User: The target is an ECF-subfamily RNA polymerase sigma-70 factor from Lachnospiraceae. Its helices mix greasy patches with charged side chains, so an 82-residue minibinder must cover the former without stranding the latter.

Target: MLNDDELYKNYLEGNKACGDELMLRYADSLTAYLNAFLKNMEDAEDLMLETFTVILVDKPKIGEGCFRAYLYKVARHKACRLWRKKVKQSEFFAPQDDEDGENVMENVASESGQPEDEFLRGELGYTVRKCLNIIAPQYREALWLIYGTGLNYEQAAGVLGCSRKRVDNLLLNGRRALKAELAKEGITHNV

Starting binder: VTEEEIRLLLNMILNGEEPKNEEEKEEIQLIFMEVMTGVPFPSPVSSKRKRKRRPFSKEEKEKLAKRLDRYLEKYEGRYFKQ

In silico complex, binder last:
Amino acid sequence: MLNDDELYKNYLEGNKACGDELMLRYADSLTAYLNAFLKNMEDAEDLMLETFTVILVDKPKIGEGCFRAYLYKVARHKACRLWRKKVKQSEFFAPQDDEDGENVMENVASESGQPEDEFLRGELGYTVRKCLNIIAPQYREALWLIYGTGLNYEQAAGVLGCSRKRVDNLLLNGRRALKAELAKEGITHNV
Amino acid sequence: VTEEEIRLLLNMILNGEEPKNEEEKEEIQLIFMEVMTGVPFPSPVSSKRKRKRRPFSKEEKEKLAKRLDRYLEKYEGRYFKQ
């Protein structure tokens, strides 16, 4: 499997399929990150595609091992602009799911494959997601960039547009907030 | 994602640890994504109904690639139509 640098190099050399492969490699993760930020899957998908469009047209020089960080930085920048507009509108649309007709009438589980019972039986997984969604957005985002995308602290600082020290503080406070929320749910001995 | 995997994630986050290597990093990323979305990554089955937190299906990925092509053509067309 080609790494990001090899795919991007091949794209720059004229292999259009490598550009598609880069996009498809990150489509799920980047769209999920953007959707957590925007609370609108259609907007997140559009921004993900627009981000790749800009990169593949402009063909910026990207340092070795930096493609993922560059990708998230551009995507977040675009998302912040849309988010400010959406936050103003979200005061009229408190439930952010209404764009798809609320909670679809069909049972999603009936069309899905059989999920592993660990997650469905796992009160822990549901509880952890709940706690992560309760903590302040800036803490959740910092945790996501480190653990969900695999960026290092310097790269996360670049994406967030802040100092490395700010990232350290966000993670410290995010861990503290997460621990407090987990404790409210009775999860203290498992950590 | 198993309860053991979730505890691995929590222990790493709460203790301020980082993955040791690229293999562990990828593992942690998949666990985190499944926790945050509530579905496995990658999805083993297509879901046509709701894409909020689900991975894209094969069909959806094909559509994404075609949309990327249309975006690229549109971007070039803007420069040449001037």

Expert: All structures and binding effects here are computed estimates, untested by experiment. Each mutant is made from the reference, the best binder so far. Residues belong to the binder unless marked as the target's.

User: Do Asn11 to Ser, Arg51 to Gly and Tyr71 to Ile strengthen or weaken the complex?

Expert: They are predicted to strengthen it, and this mutant becomes the reference. Ser11 in helix 1 gains a backbone hydrogen bond with target His189, while Ile71 in helix 3 still touches target Thr53. Loop residue 51 and Arg67 lose salt bridges to target Glu45, so the contacts only partly explain the gain.

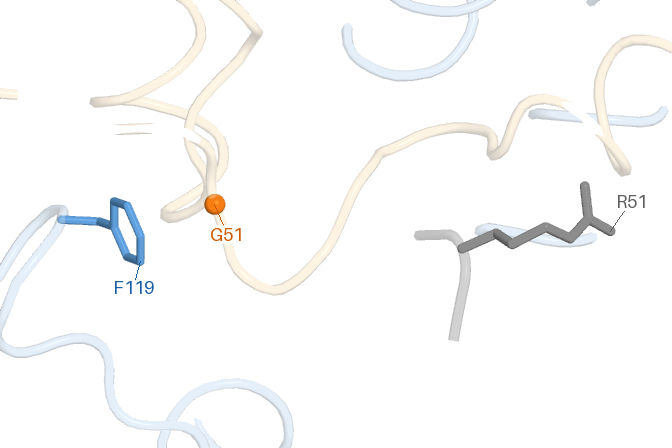
Arg51 to Gly near target Phe119, with the old binder overlaid on the new pose (old side chain gray, new orange, target blue). Throughout, dashed lines are the polar contacts of just the one model drawn; the text goes by what most predictions agree on, which may be fewer bonds.

User: Is the version with Ser11 to Val, Val35 to Ala and Ile71 to Leu a better binder?

Expert: No, it is predicted to be poorer. Val11 loses the new hydrogen bond, and alanine in helix 2 seems too short to cover target Val128 and Arg129 as Val35 does.

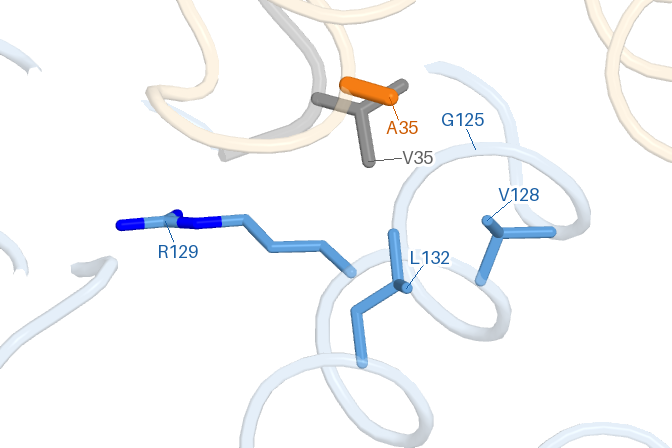
Val35 to Ala beside target Val128 and Arg129.

User: Report the expected outcome of Gly16 to Glu, Pro55 to Tyr, Phe56 to His and Ala65 to Leu.

Expert: Likely improved, and all four carry into the new reference. In the loops, Glu16 forms a salt bridge with target Arg175, and Tyr55 spreads over target Asp28, Thr31, Ala32 and Met41, where proline barely reaches. His56 trades some nonpolar contact for hydrogen bonds to target Asp28 and Glu45. Leu65 in helix 3 extends to target Met23 and Leu24. Any of these may contribute.

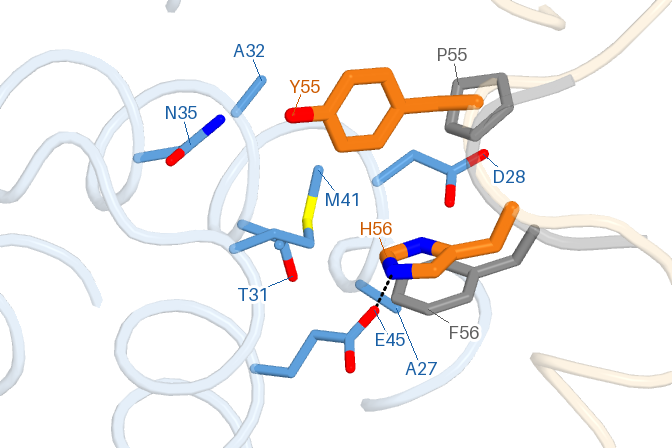
Phe56 to His and Pro55 to Tyr around target Asp28, Thr31, Met41 and Glu45.

User: Do Phe32 to Met, Gly38 to Asn, Arg54 to Lys and Asp69 to Glu strengthen or weaken binding?

Expert: They weaken it in the model, and the binder shifts. Phe32 in helix 2 lies against target Leu143, Trp144, Tyr147 and Gly148; methionine loses the tryptophan. Asn38 gains a hydrogen bond to target Asp117, but Glu69 presses against the like-charged target Asp20.

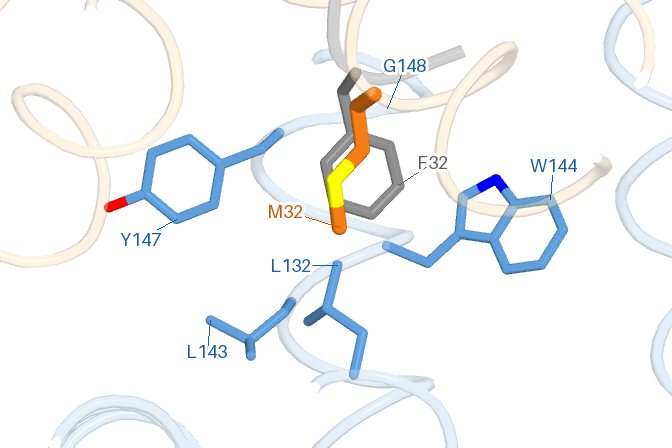
Phe32 to Met beside target Leu143, Trp144 and Tyr147.

User: Is the mutant with Glu3 to Phe, Ile6 to Val, Gln29 to Leu and His56 to Ile better?

Expert: No, the predictions are on par, so the reference stays. Ile56 gives up histidine's side-chain hydrogen bonds, but touches target Ala27 and bonds to target Asp28 through the backbone. Val6 adds target Val128 while Leu29 loses target Gly150, so the changes may cancel.

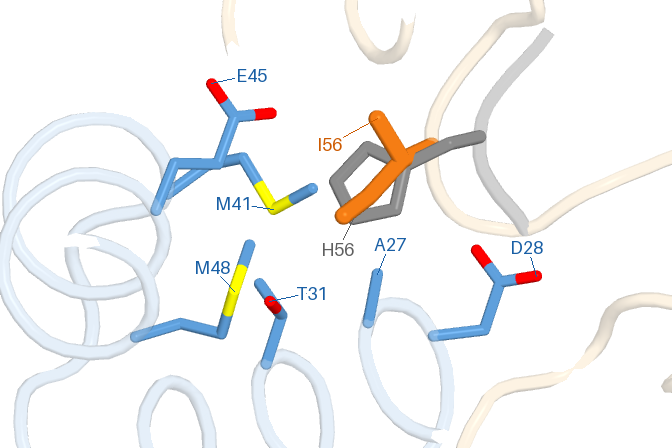
His56 to Ile near target Ala27, Asp28 and Thr31.

User: Report the expected outcome of Leu10 to Phe, Pro44 to Arg and Tyr55 to Arg.

Expert: Likely impaired. Phe10 in helix 1 gains target Leu182 and Ile187, but neither arginine holds a steady contact. Tyr55's patch is vacated and neighboring His56 loses its bond to target Glu45, which probably outweighs the gain.

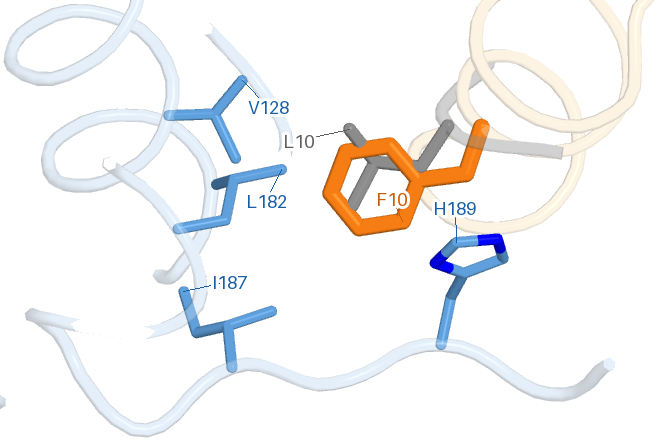
Leu10 to Phe among target Val128, Leu182 and Ile187.

User: Do Ile6 to Val, Arg53 to Lys and Lys61 to Arg strengthen or weaken the complex?

Expert: Neither, by prediction. These swaps conserve chemistry: Val6 again adds target Val128, and Lys53 only grazes the target. Arg61 keeps target Leu24 but loses lysine's salt bridge to target Asp28, with no evident net cost.

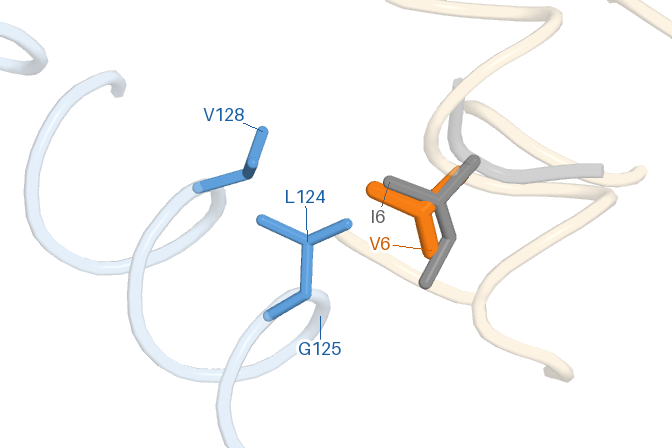
Ile6 to Val beside target Leu124, Gly125 and Val128.

User: Is the version with Ile6 to Tyr, Phe32 to Leu, Met36 to Phe and Arg78 to Ile better?

Expert: No, it is predicted to be far poorer. Leu32 loses target Leu143 and Trp144, and Lys25 and Gln29 release target Gly150. Phe36 keeps methionine's partners, target Leu132, Arg140 and Trp144, so the missing ring at 32 is the likelier cause.

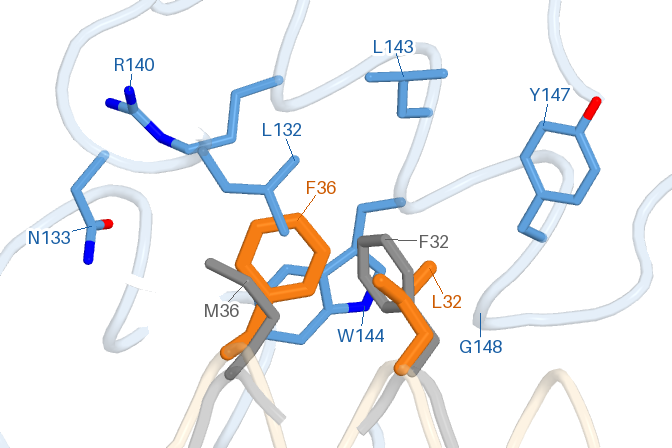
Met36 to Phe and Phe32 to Leu around target Leu132, Trp144 and Tyr147.

User: Report the expected outcome of Glu3 to Asp, Met33 to Ala, Val45 to Lys and Lys81 to Asp.

Expert: Likely impaired. Met33 in helix 2 spans target Ser29, Trp144 and Gly148, and alanine reaches none of them. The other mutated positions change little in their contacts, which points to the lost methionine.

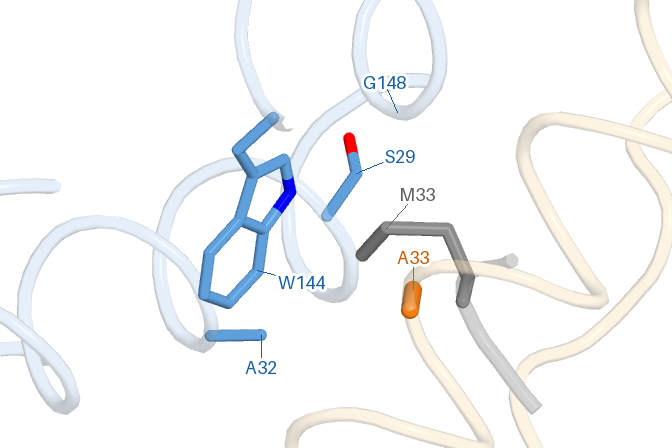
Met33 to Ala near target Ser29, Trp144 and Gly148.

User: Do Val35 to Leu, Leu65 to Lys and Ile71 to Thr strengthen or weaken binding?

Expert: Neither, in the model. Leu35 adds target Gly125 and a backbone hydrogen bond with target Arg129, perhaps offsetting Lys65's loss of target Met23 and Leu24. Thr71 still meets target Thr53.

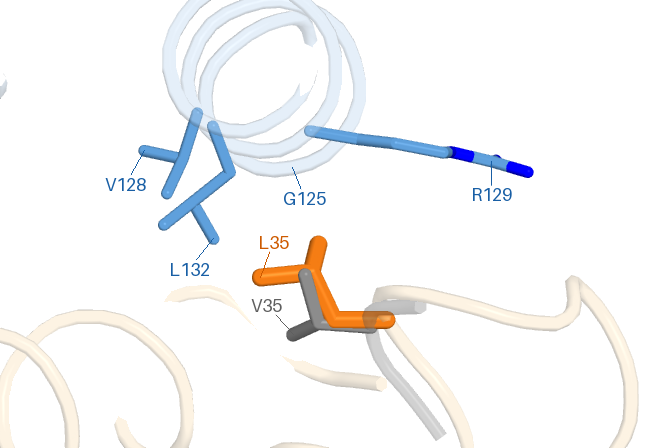
Val35 to Leu beside target Gly125, Val128 and Arg129.

User: Is the mutant with Phe32 to Val, Leu64 to Phe and Lys81 to Thr better?

Expert: No, it is expected to be poorer. Phe64 in helix 3 adds target Met23 and Glu45, but Val32, like leucine before it, seems too small to reach target Leu143 and Trp144.

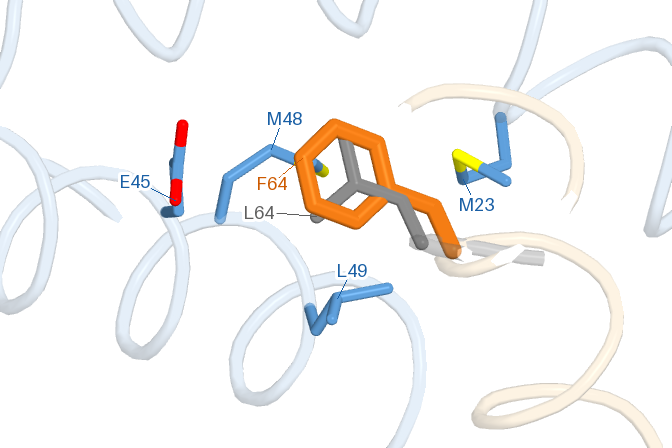
Leu64 to Phe among target Met23, Glu45, Met48 and Leu49.

User: Report the expected outcome of Glu3 to Tyr, Glu16 to Asp and Tyr55 to Arg.

Expert: Likely impaired. Tyr3 still touches target Leu124 and Asp16 keeps the salt bridge. Arg55 again abandons tyrosine's patch and His56 loosens, suggesting that a flexible charged chain cannot replace the ring.

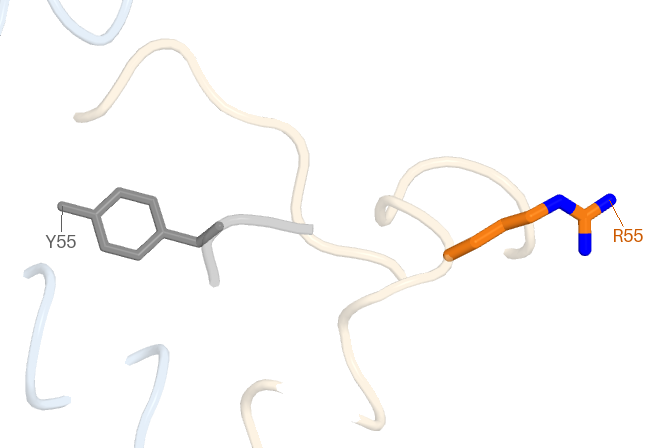
Tyr55 to Arg, with the old binder overlaid on the new pose and no target residue near enough to draw.

User: Do Glu16 to Gly, Met36 to Phe, Arg67 to Ile and Leu72 to Ile strengthen or weaken the complex?

Expert: They are predicted to weaken it. Phe36 and Ile72 keep the old contacts, but Gly16 and Ile67 lack the charge to pair with target Arg175 and Asp46, respectively, a plausible cause.

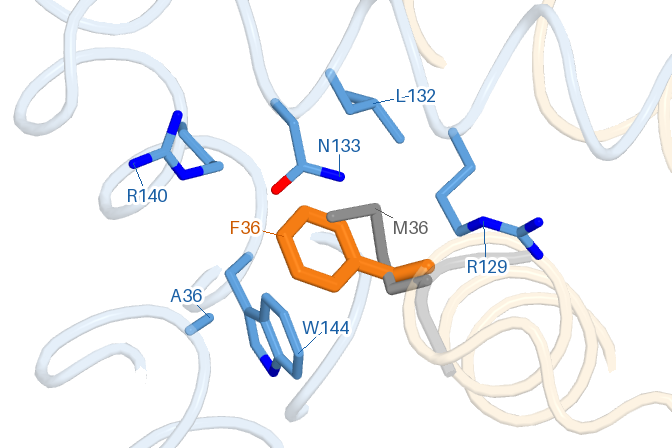
Met36 to Phe near target Leu132, Arg140 and Trp144.

User: Is the version with Ile13 to Gln, Thr37 to Ile, Leu68 to Tyr and Tyr75 to Pro better?

Expert: No, it is modeled as far poorer. Pro75 loses target Thr53 and Val57 and may distort helix 3. Tyr68 moves from target Met23 to target Leu56, which Leu72 releases. Gln13 keeps isoleucine's contacts.

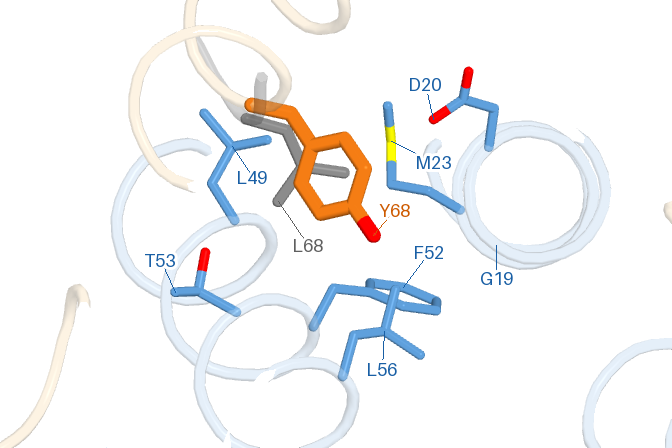
Leu68 to Tyr near target Met23 and Leu56.

User: Report the expected outcome of Gly38 to Leu, Tyr55 to Phe, Leu65 to Tyr and Ile71 to Glu.

Expert: Likely impaired. Phe55 preserves the ring's contacts, so the cost probably lies in helix 3. Tyr65 hydrogen-bonds to target Asp20 but leaves target Met23 and Leu24, and Glu71 barely reaches target Thr53.

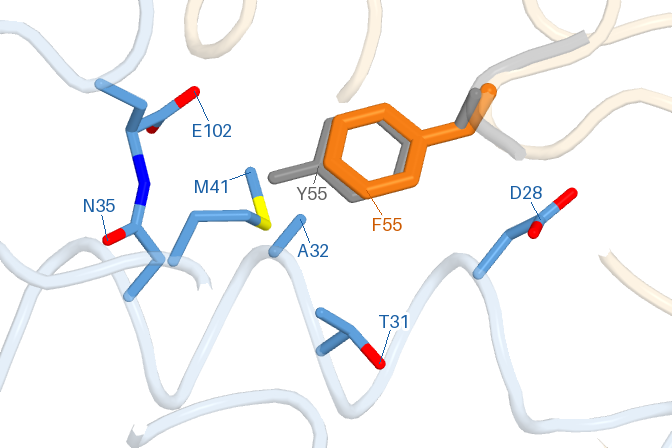
Tyr55 to Phe beside target Asp28, Thr31, Ala32 and Met41.

User: Do Leu10 to Val, Ile13 to Asn, Leu14 to Met and Gln29 to Tyr strengthen or weaken binding?

Expert: They weaken it in the model. Helix 1 rearranges its contacts: Val10 retreats from target Val128, polar Asn13 leaves target Tyr147, and Met14 swaps target Leu178 and Lys179 for residues further along. Glu16's salt bridge also breaks, so no single cause stands out.

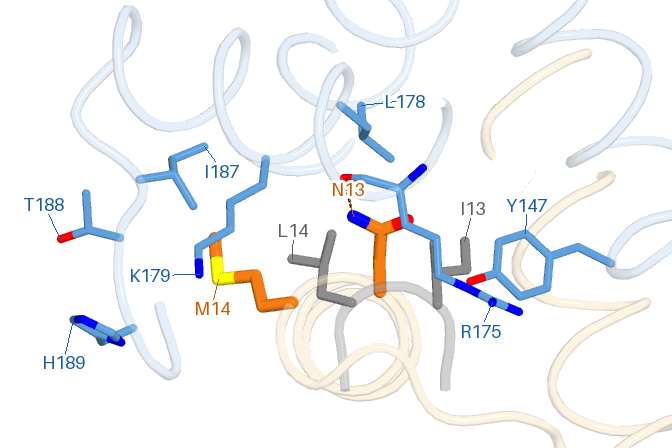
Leu14 to Met and Ile13 to Asn near target Tyr147, Arg175 and Leu178.

User: Is the mutant with Glu16 to Ser, Arg67 to Leu and Leu68 to Met better?

Expert: No, it is predicted to be poorer, although Met68 touches more of the target. Ser16 offers target Arg175 only a hydrogen bond, and Leu67 cannot pair with target Asp46. The same salt bridges again vanish together, so their individual worth is unknown.

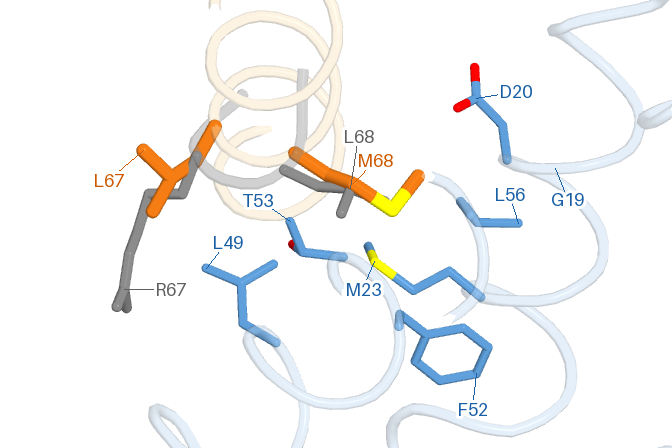
Leu68 to Met and Arg67 to Leu near target Met23, Leu49 and Leu56.

User: Report the expected outcome of Phe32 to His, Thr37 to Trp, Gly38 to Gln and Leu65 to Met.

Expert: Likely severely impaired, with a shifted pose. Smaller, more polar His32 loses target Leu143, while bulky Trp37 meets target Met41 and may displace helix 2, where Met33 releases target Trp144. Met65 keeps only target Asp20.

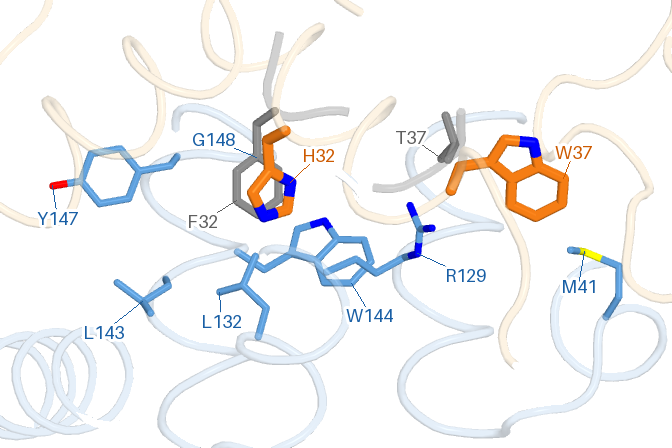
Phe32 to His and Thr37 to Trp near target Met41, Leu143 and Trp144.

User: Which design is best overall, and what does this target want?

Expert: The third mutant has the best predicted binding, with a confidently modeled interface. It carries Ser11, Glu16, Gly51, Tyr55, His56, Leu65 and Ile71.

Final binder: VTEEEIRLLLSMILNEEEPKNEEEKEEIQLIFMEVMTGVPFPSPVSSKRKGKRRYHSKEEKEKLLKRLDRILEKYEGRYFKQ

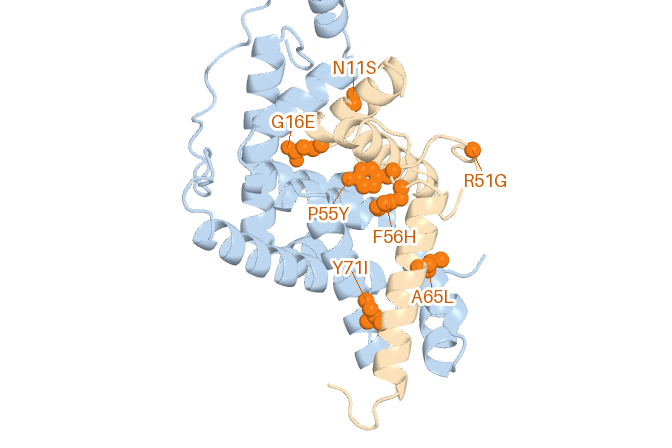
The final complex, target pale blue and binder pale orange, with side chains changed from the start as orange spheres.

Since mutations come in groups, each position's role is inferred. The predictions favor Phe32 and a long nonpolar Met33 around target Trp144, valine or leucine at 35, and nonpolar residues at 10, 13 and 14. They also favor a ring at 55 near target Thr31 and Met41, an acid at 16 facing target Arg175, Arg67 facing target Asp46, and an intact helix 3 carrying Tyr75. Positions 6, 56 and 61 tolerate some variation. They disfavor replacing Phe32, alanine at 33 or 35, arginine at 55, proline at 75, and removing both salt bridges at 16 and 67.